# Mutating a nanobody against a HigA antitoxin

The target is a bacterial HigA-family antidote protein, the antitoxin of an addiction module.

Target sequence: MARKSEYPVTRNPKVAPTHPGEILREDVLPALGLSVQETARALRVSRQTLHRILAGTMGVSPEMAVRLGKFCGNGPGLWLRMQGVHDLWHAEQRMRDEVKHIPTRAA

Starting nanobody: EVQLVESGGGLVQPGGSLTLSCAASGFTISGNSLAWYRQAPGKKRELVAYIFIIGIKFYMKSVKGRFTISRDNAKNSVYLQMNSLRAEDTAVYYCAADEYYGTFDYWGQGTLVTVSS

A model of the two together, with the target as the first chain:
């Protein structure tokens, strides 16, 4: 018996937003030909910190966004926006039930 | 004054192609990273493609392999080549110059892409 689950039946489920570390891992570092060690040195962070960002297990803080913005030449804005969108989407998933208990004061 | 003017949108069949253009005036794109965003009816605006000053590009997963961002600094223009279009690509497409603190003070008016049979 094929039991219908609540969310697989949606025709257009939202795709999880890309973590900014994925952009570094998949696009930026390969294009620059840099190792994690070289990149961590240039960013003036530990290799462990950079590995966690590249893996998507650590977020890009505002300080890290400044470092990346200088390193990549595009300023901190992209990095903060991508991280914010990523974190917001995940928080909304975790809080689906909790949000039902928060009133909208406009009504 | 700073302006971004998108063009090239239209009605296209699934599987078809379009090239979007964005002409910038009032500033020189050569010093900026540039992006295309899109907004479907009732949905939040989303990043589609991004090009760094140094020429590195990246794409959201939904369009990777189908869309290509490019720039022509001599024409002060940025482009989005869209191939293998799908119904879910229907949206108003906006180009934007990357702002230092991530605010979006400057957008074009957008160009509508409709993908339907």

The target's site is mostly helical, with hydrophobic residues (I23, V28, A31, L32, L78, W79, M82) alongside polar N74 and charged E22, D27 and R81. Numbering is sequential along each chain, not by an antibody scheme. All structures and effects here come from computation, not experiment.

Trial 1. The mutation is D to T at position 105, in CDR3, where the aspartate has no steady target contact. The binder should bind more avidly than the starting design, by prediction, and becomes the running best. The threonine hydrogen-bonds to target R81, which may explain the gain, though the pose also shifts: binder S33 and Y50 settle against target N74, and binder K64 loses its salt bridge to target D27.

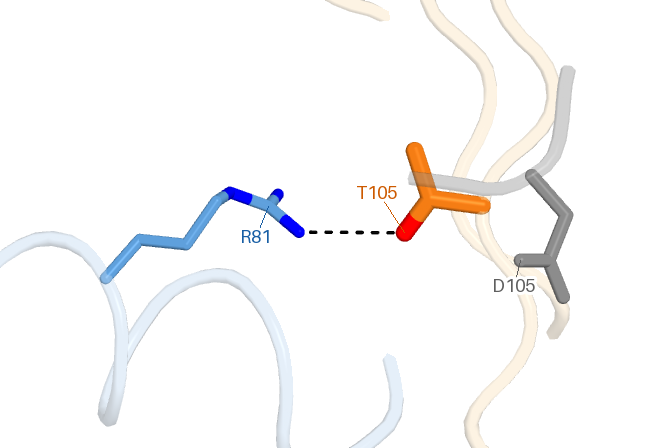
D to T at position 105 near target R81, with the old binder laid onto the new pose (old side chain gray, new orange, target blue). Here and below, any dashes link polar atoms that lie close in one sampled model; a bond that most other predictions lack is treated as absent in the text.

Trial 2. The mutations are Y to N at position 50, F to S at 58 and T to V at 105. In CDR2, Y50 hydrogen-bonds to target N74 and rests on L78, while F58 covers target I23, D27, L78 and M82; T105 bonds to target R81. The combination is worth a look because it severely impairs predicted binding. No reliable pose emerges. Losing the rings probably removes important packing, but the mutations cannot be judged separately.

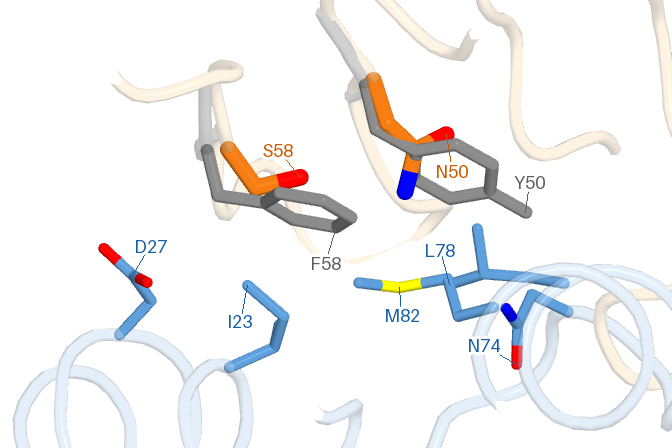
F to S at 58 and Y to N at 50, laid onto the earlier pose, with target I23, D27, N74, L78 and M82.

Trial 3. The mutation is Y to I at position 100, in CDR3, where the tyrosine leans on target G73. Here is the call: predicted binding is flat, and the running best stays. Isoleucine touches the same glycine, so that contact apparently needs no ring.

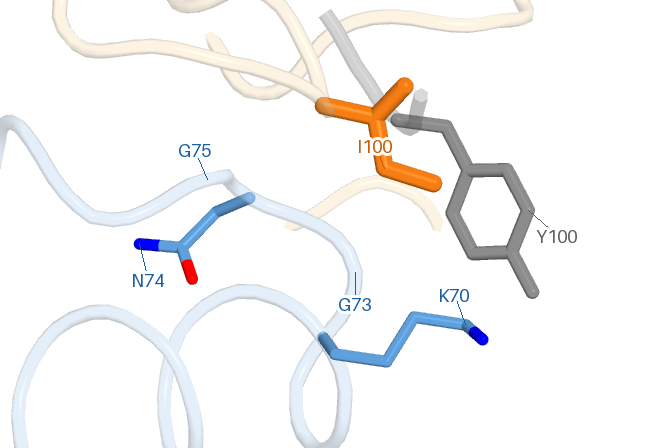
Y to I at 100, with target K70, G73, N74 and G75.

Trial 4. The mutation is I to T at position 54, a CDR2 residue that grazes target L32. It renders the modelled binder no more or less sticky and is not kept. Threonine makes no lasting contact, suggesting that the original touch contributes little.

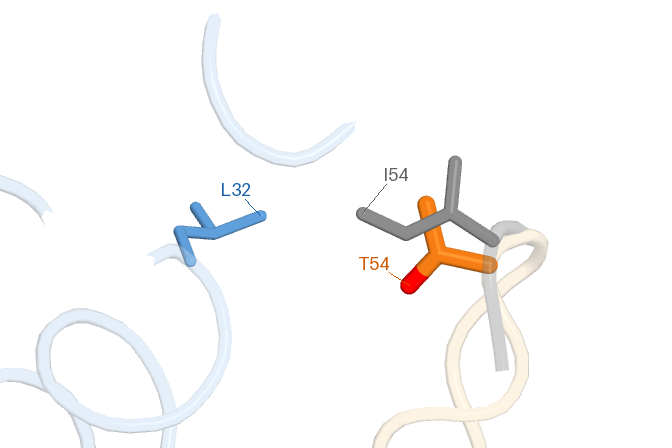
I to T at 54, with target L32.

Trial 5. The mutations are Y to F at position 50, F to E at 58 and Y to A at 100. The old residues meet target N74 and L78, the patch around I23, and G73, respectively. The binder ends up binding far worse in the prediction, and cannot be placed with confidence. Plausible causes are the lost hydroxyl at 50 and a negative charge near target D27, though neither is isolated.

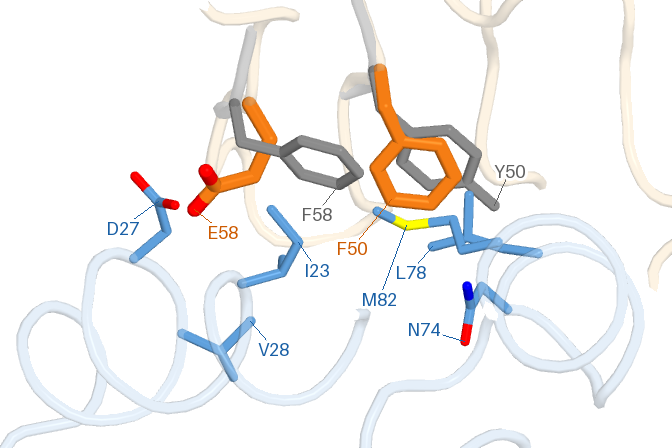
F to E at 58 and Y to F at 50, laid onto the earlier pose, with target I23, D27, N74 and L78.

Trial 6. The mutations are F to L at position 58, D to L at 98 and E to L at 99. F58 covers the target's I23 patch; in CDR3, D98 forms a salt bridge with target R81 and E99 brushes target N74 and G75. This binder is expected to bind far less avidly than the running best. Its pose is uncertain, but leucine can supply neither a flat ring nor a negative charge, and either loss could matter.

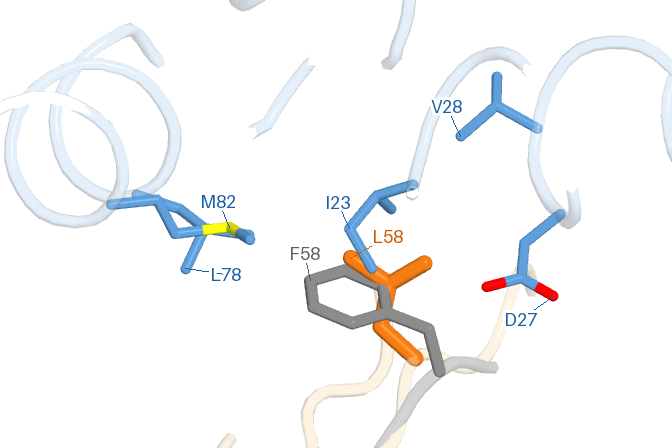
F to L at 58, with target I23, D27, V28, L78 and M82.

Trial 7. The mutation is D to T at position 98, the salt-bridge partner of target R81. It deserves a look because it greatly weakens computed binding. Threonine only skims target N74 and R81, and binder Y37 and T105 lose their hydrogen bonds to that arginine. The aspartate may therefore hold R81 in place for its other partners.

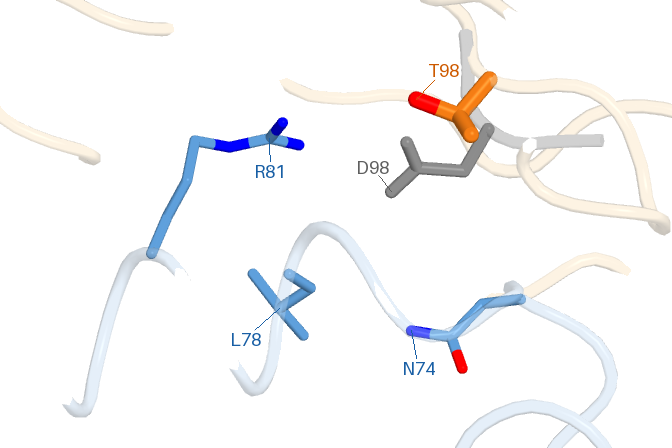
D to T at 98, with target N74, L78 and R81.

Trial 8. The mutations are I to S at position 53, F to Y at 58 and T to Y at 105. The old residues respectively graze target G73, cover the I23 patch and hydrogen-bond to R81. The call is that predicted binding is far down. With no dependable pose, crowding by either larger side chain is only a guess.

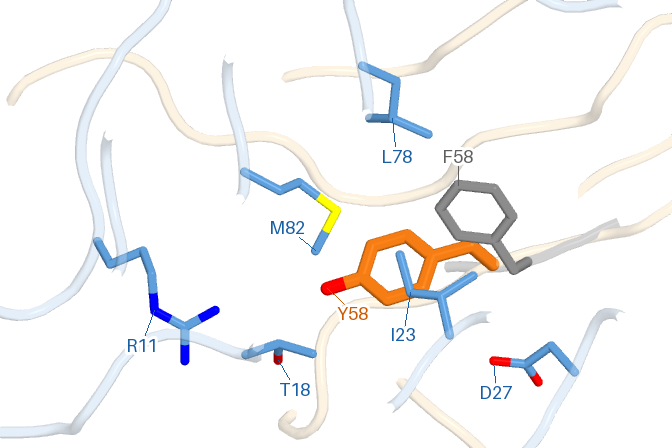
F to Y at 58, with target R11, T18, I23, D27, L78 and M82.

Trial 9. The mutation is F to M at position 58, whose ring spans target I23, D27, L78 and M82. It leaves the modelled binder much less sticky. Methionine keeps I23 and D27 but loses L78 and M82. Hydrophobicity alone seems insufficient: a broad, rigid ring probably bridges these helices better than a flexible chain.

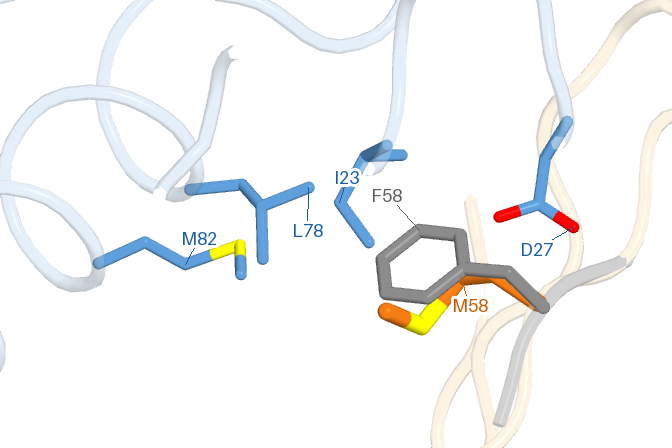
F to M at 58, with target I23, D27, L78 and M82.

Trial 10. The mutation is D to N at position 98, which pairs with target R81. The binder ends up with far worse predicted binding. The pose shifts, and asparagine makes only glancing contact with target N74 and R81. Because the amide nearly matches aspartate in shape, the missing charge is the likely cause.

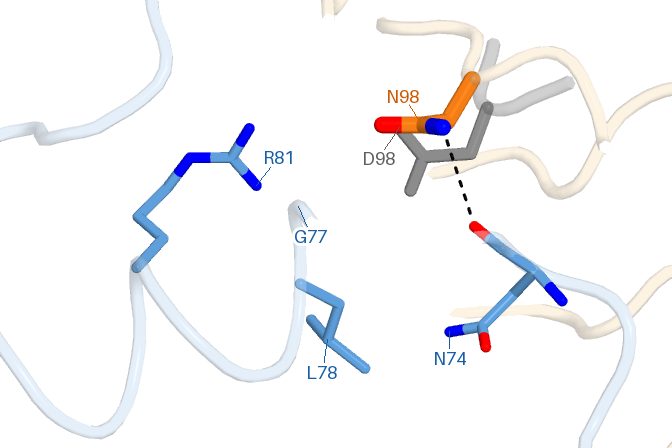
D to N at 98, with target N74, G77, L78 and R81.

Trial 11. The mutation is D to Q at position 98, again opposite target R81. This binder is predicted to bind much less avidly than the running best. Glutamine hydrogen-bonds to R81, but the pose moves and binder T105 loses its own bond there. A neutral hydrogen bond apparently cannot replace the ion pair.

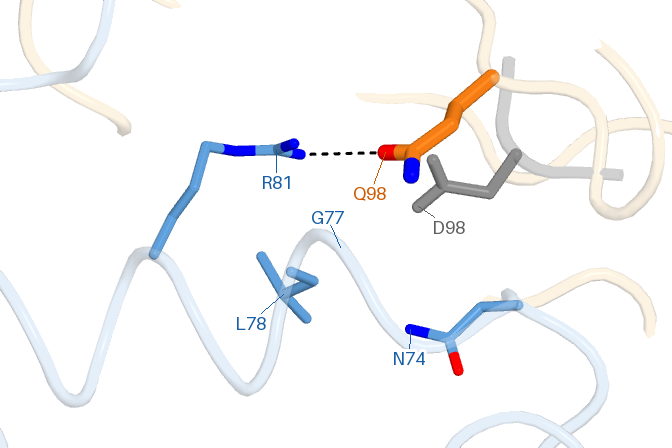
D to Q at 98, with target N74, G77, L78 and R81.

Trial 12. The mutation is Y to A at position 50, where tyrosine lies against target N74 and L78 and hydrogen-bonds to the former. It merits attention because it sharply impairs predicted binding. No trustworthy pose results. A methyl group presumably replaces neither the packing nor the bond, and this trial cannot say which matters more.

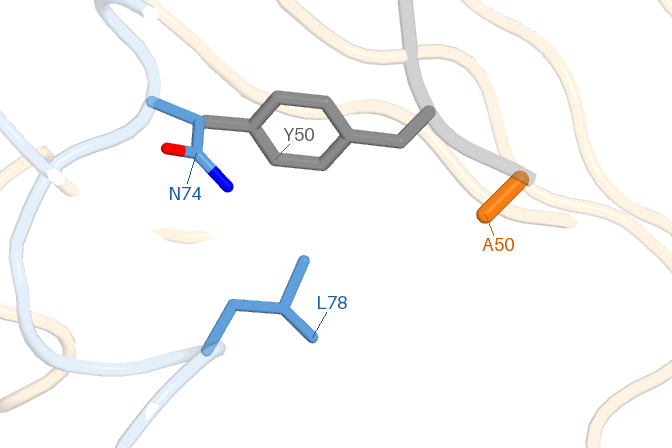
Y to A at 50, with target N74 and L78.

Trial 13. The mutation is I to L at position 53, in CDR2, lightly touching target G73. Here the call is flat predicted binding, so the running best remains the design from trial 1. Leucine touches G73 just as lightly, and binder F52 gains contact with target L78. So marginal a position probably accepts either isomer.

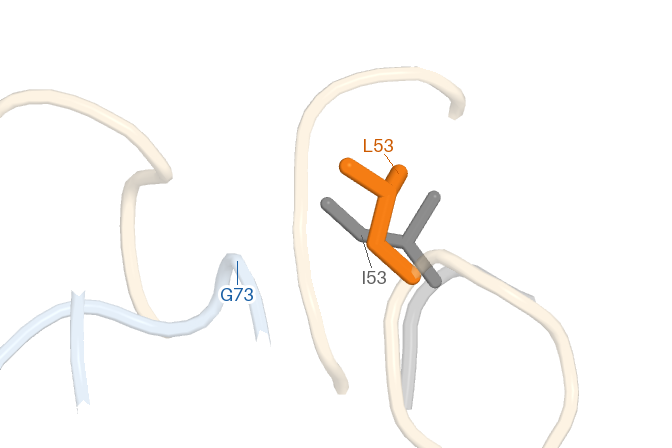
I to L at 53, with target G73.

Trial 14. The mutation is I to L at position 56, in CDR2, seated on target A31 and L32. It renders the binder far less sticky in the model. Leucine meets target V28 and L32, the pose shifts, and binder F52 loses target V28. Moving the side chain's branch point seems to upset a close fit shared with that ring.

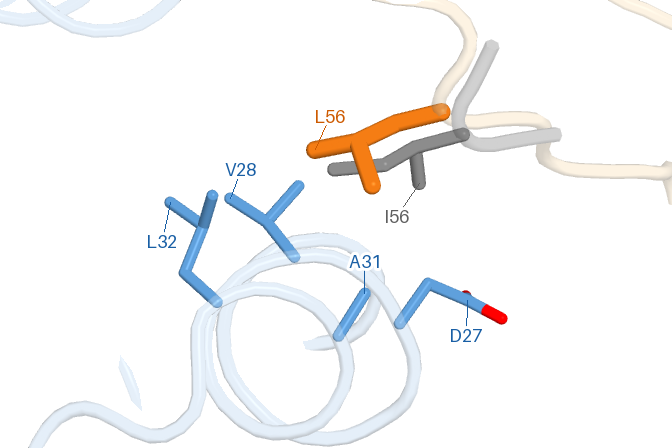
I to L at 56, with target D27, V28, A31 and L32.

Trial 15. The mutations, all in CDR3, are Y to A at position 100, T to N at 103 and F to E at 104. Y100 rests on target G73, T103 rests on target P76, and F104 has no steady contact in the running best. The binder ends up with better predicted binding and becomes the running best. A100 only brushes target G73 and G75, N103 grazes target P76, E104 has no stable partner, and binder F58 loses target M82. These contacts do not explain the gain, and no single mutation can take the credit.

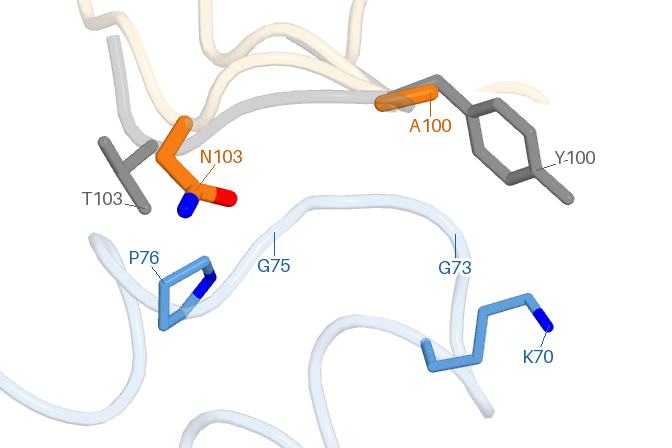
Y to A at 100 and T to N at 103, with target K70, G73, G75 and P76.

Trial 16. The mutation is D to Y at position 98, still paired with target R81. This binder is expected to bind far less avidly than the new running best. Tyrosine lies against target G77, L78 and R81 and hydrogen-bonds to the arginine. Even this added packing apparently cannot make up for the charge.

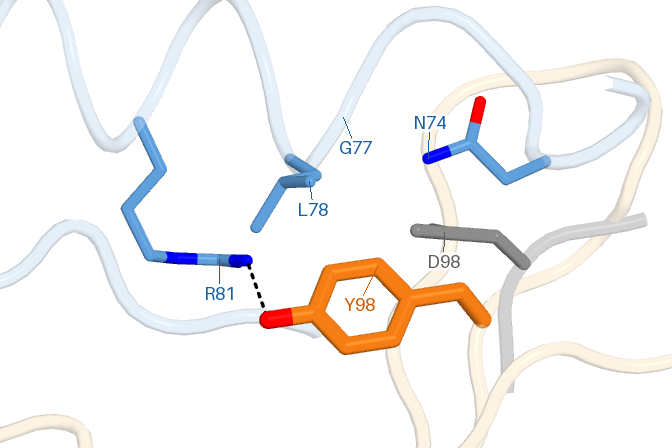
D to Y at 98, with target N74, G77, L78 and R81.

Trial 17. The mutation is F to Q at position 52, in CDR2, nestled among target V28, C72, N74 and W79. It is worth a look because it greatly impairs computed binding. Glutamine loses W79 and scarcely reaches the others, probably because a slender polar chain fills this largely hydrophobic pocket poorly.

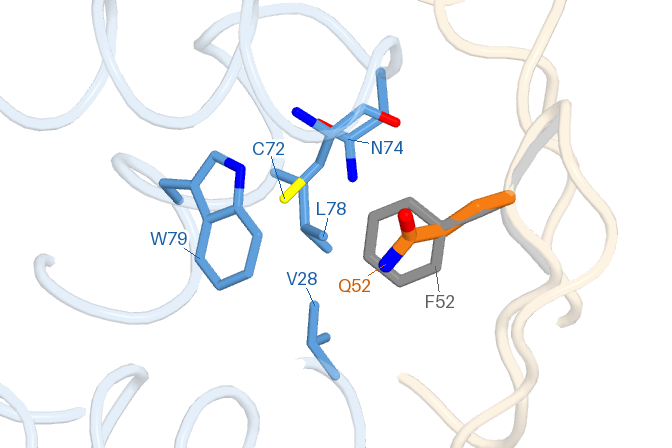
F to Q at 52, with target V28, C72, N74, L78 and W79.

The best design overall comes from trial 15 and is predicted to bind far better than the start. It carries Y to A at position 100, T to N at 103, F to E at 104 and D to T at 105.

Final sequence: EVQLVESGGGLVQPGGSLTLSCAASGFTISGNSLAWYRQAPGKKRELVAYIFIIGIKFYMKSVKGRFTISRDNAKNSVYLQMNSLRAEDTAVYYCAADEAYGNETYWGQGTLVTVSS

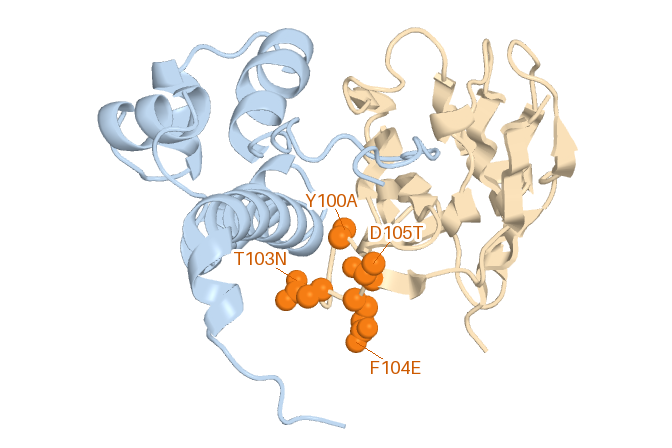
The final complex, with the target pale blue, the binder pale orange and side chains that differ from the start as orange spheres.

The predictions favor a binder with a closely fitted CDR2: tyrosine at 50 against target N74 and L78, phenylalanine at 52 by target V28 and W79, isoleucine at 56 on target A31 and L32, and phenylalanine at 58 between target I23 and L78. For target R81, they favor negatively charged aspartate at binder position 98, supported by hydrogen bonds from binder T105 and Y37. Binder positions 53, 54 and 100 tolerate the single mutations tried, and A100, N103 and E104 are favored as a set. The predictions argue against neutralizing position 98, removing the rings at 50, 52 or 58, or changing the branching at 56.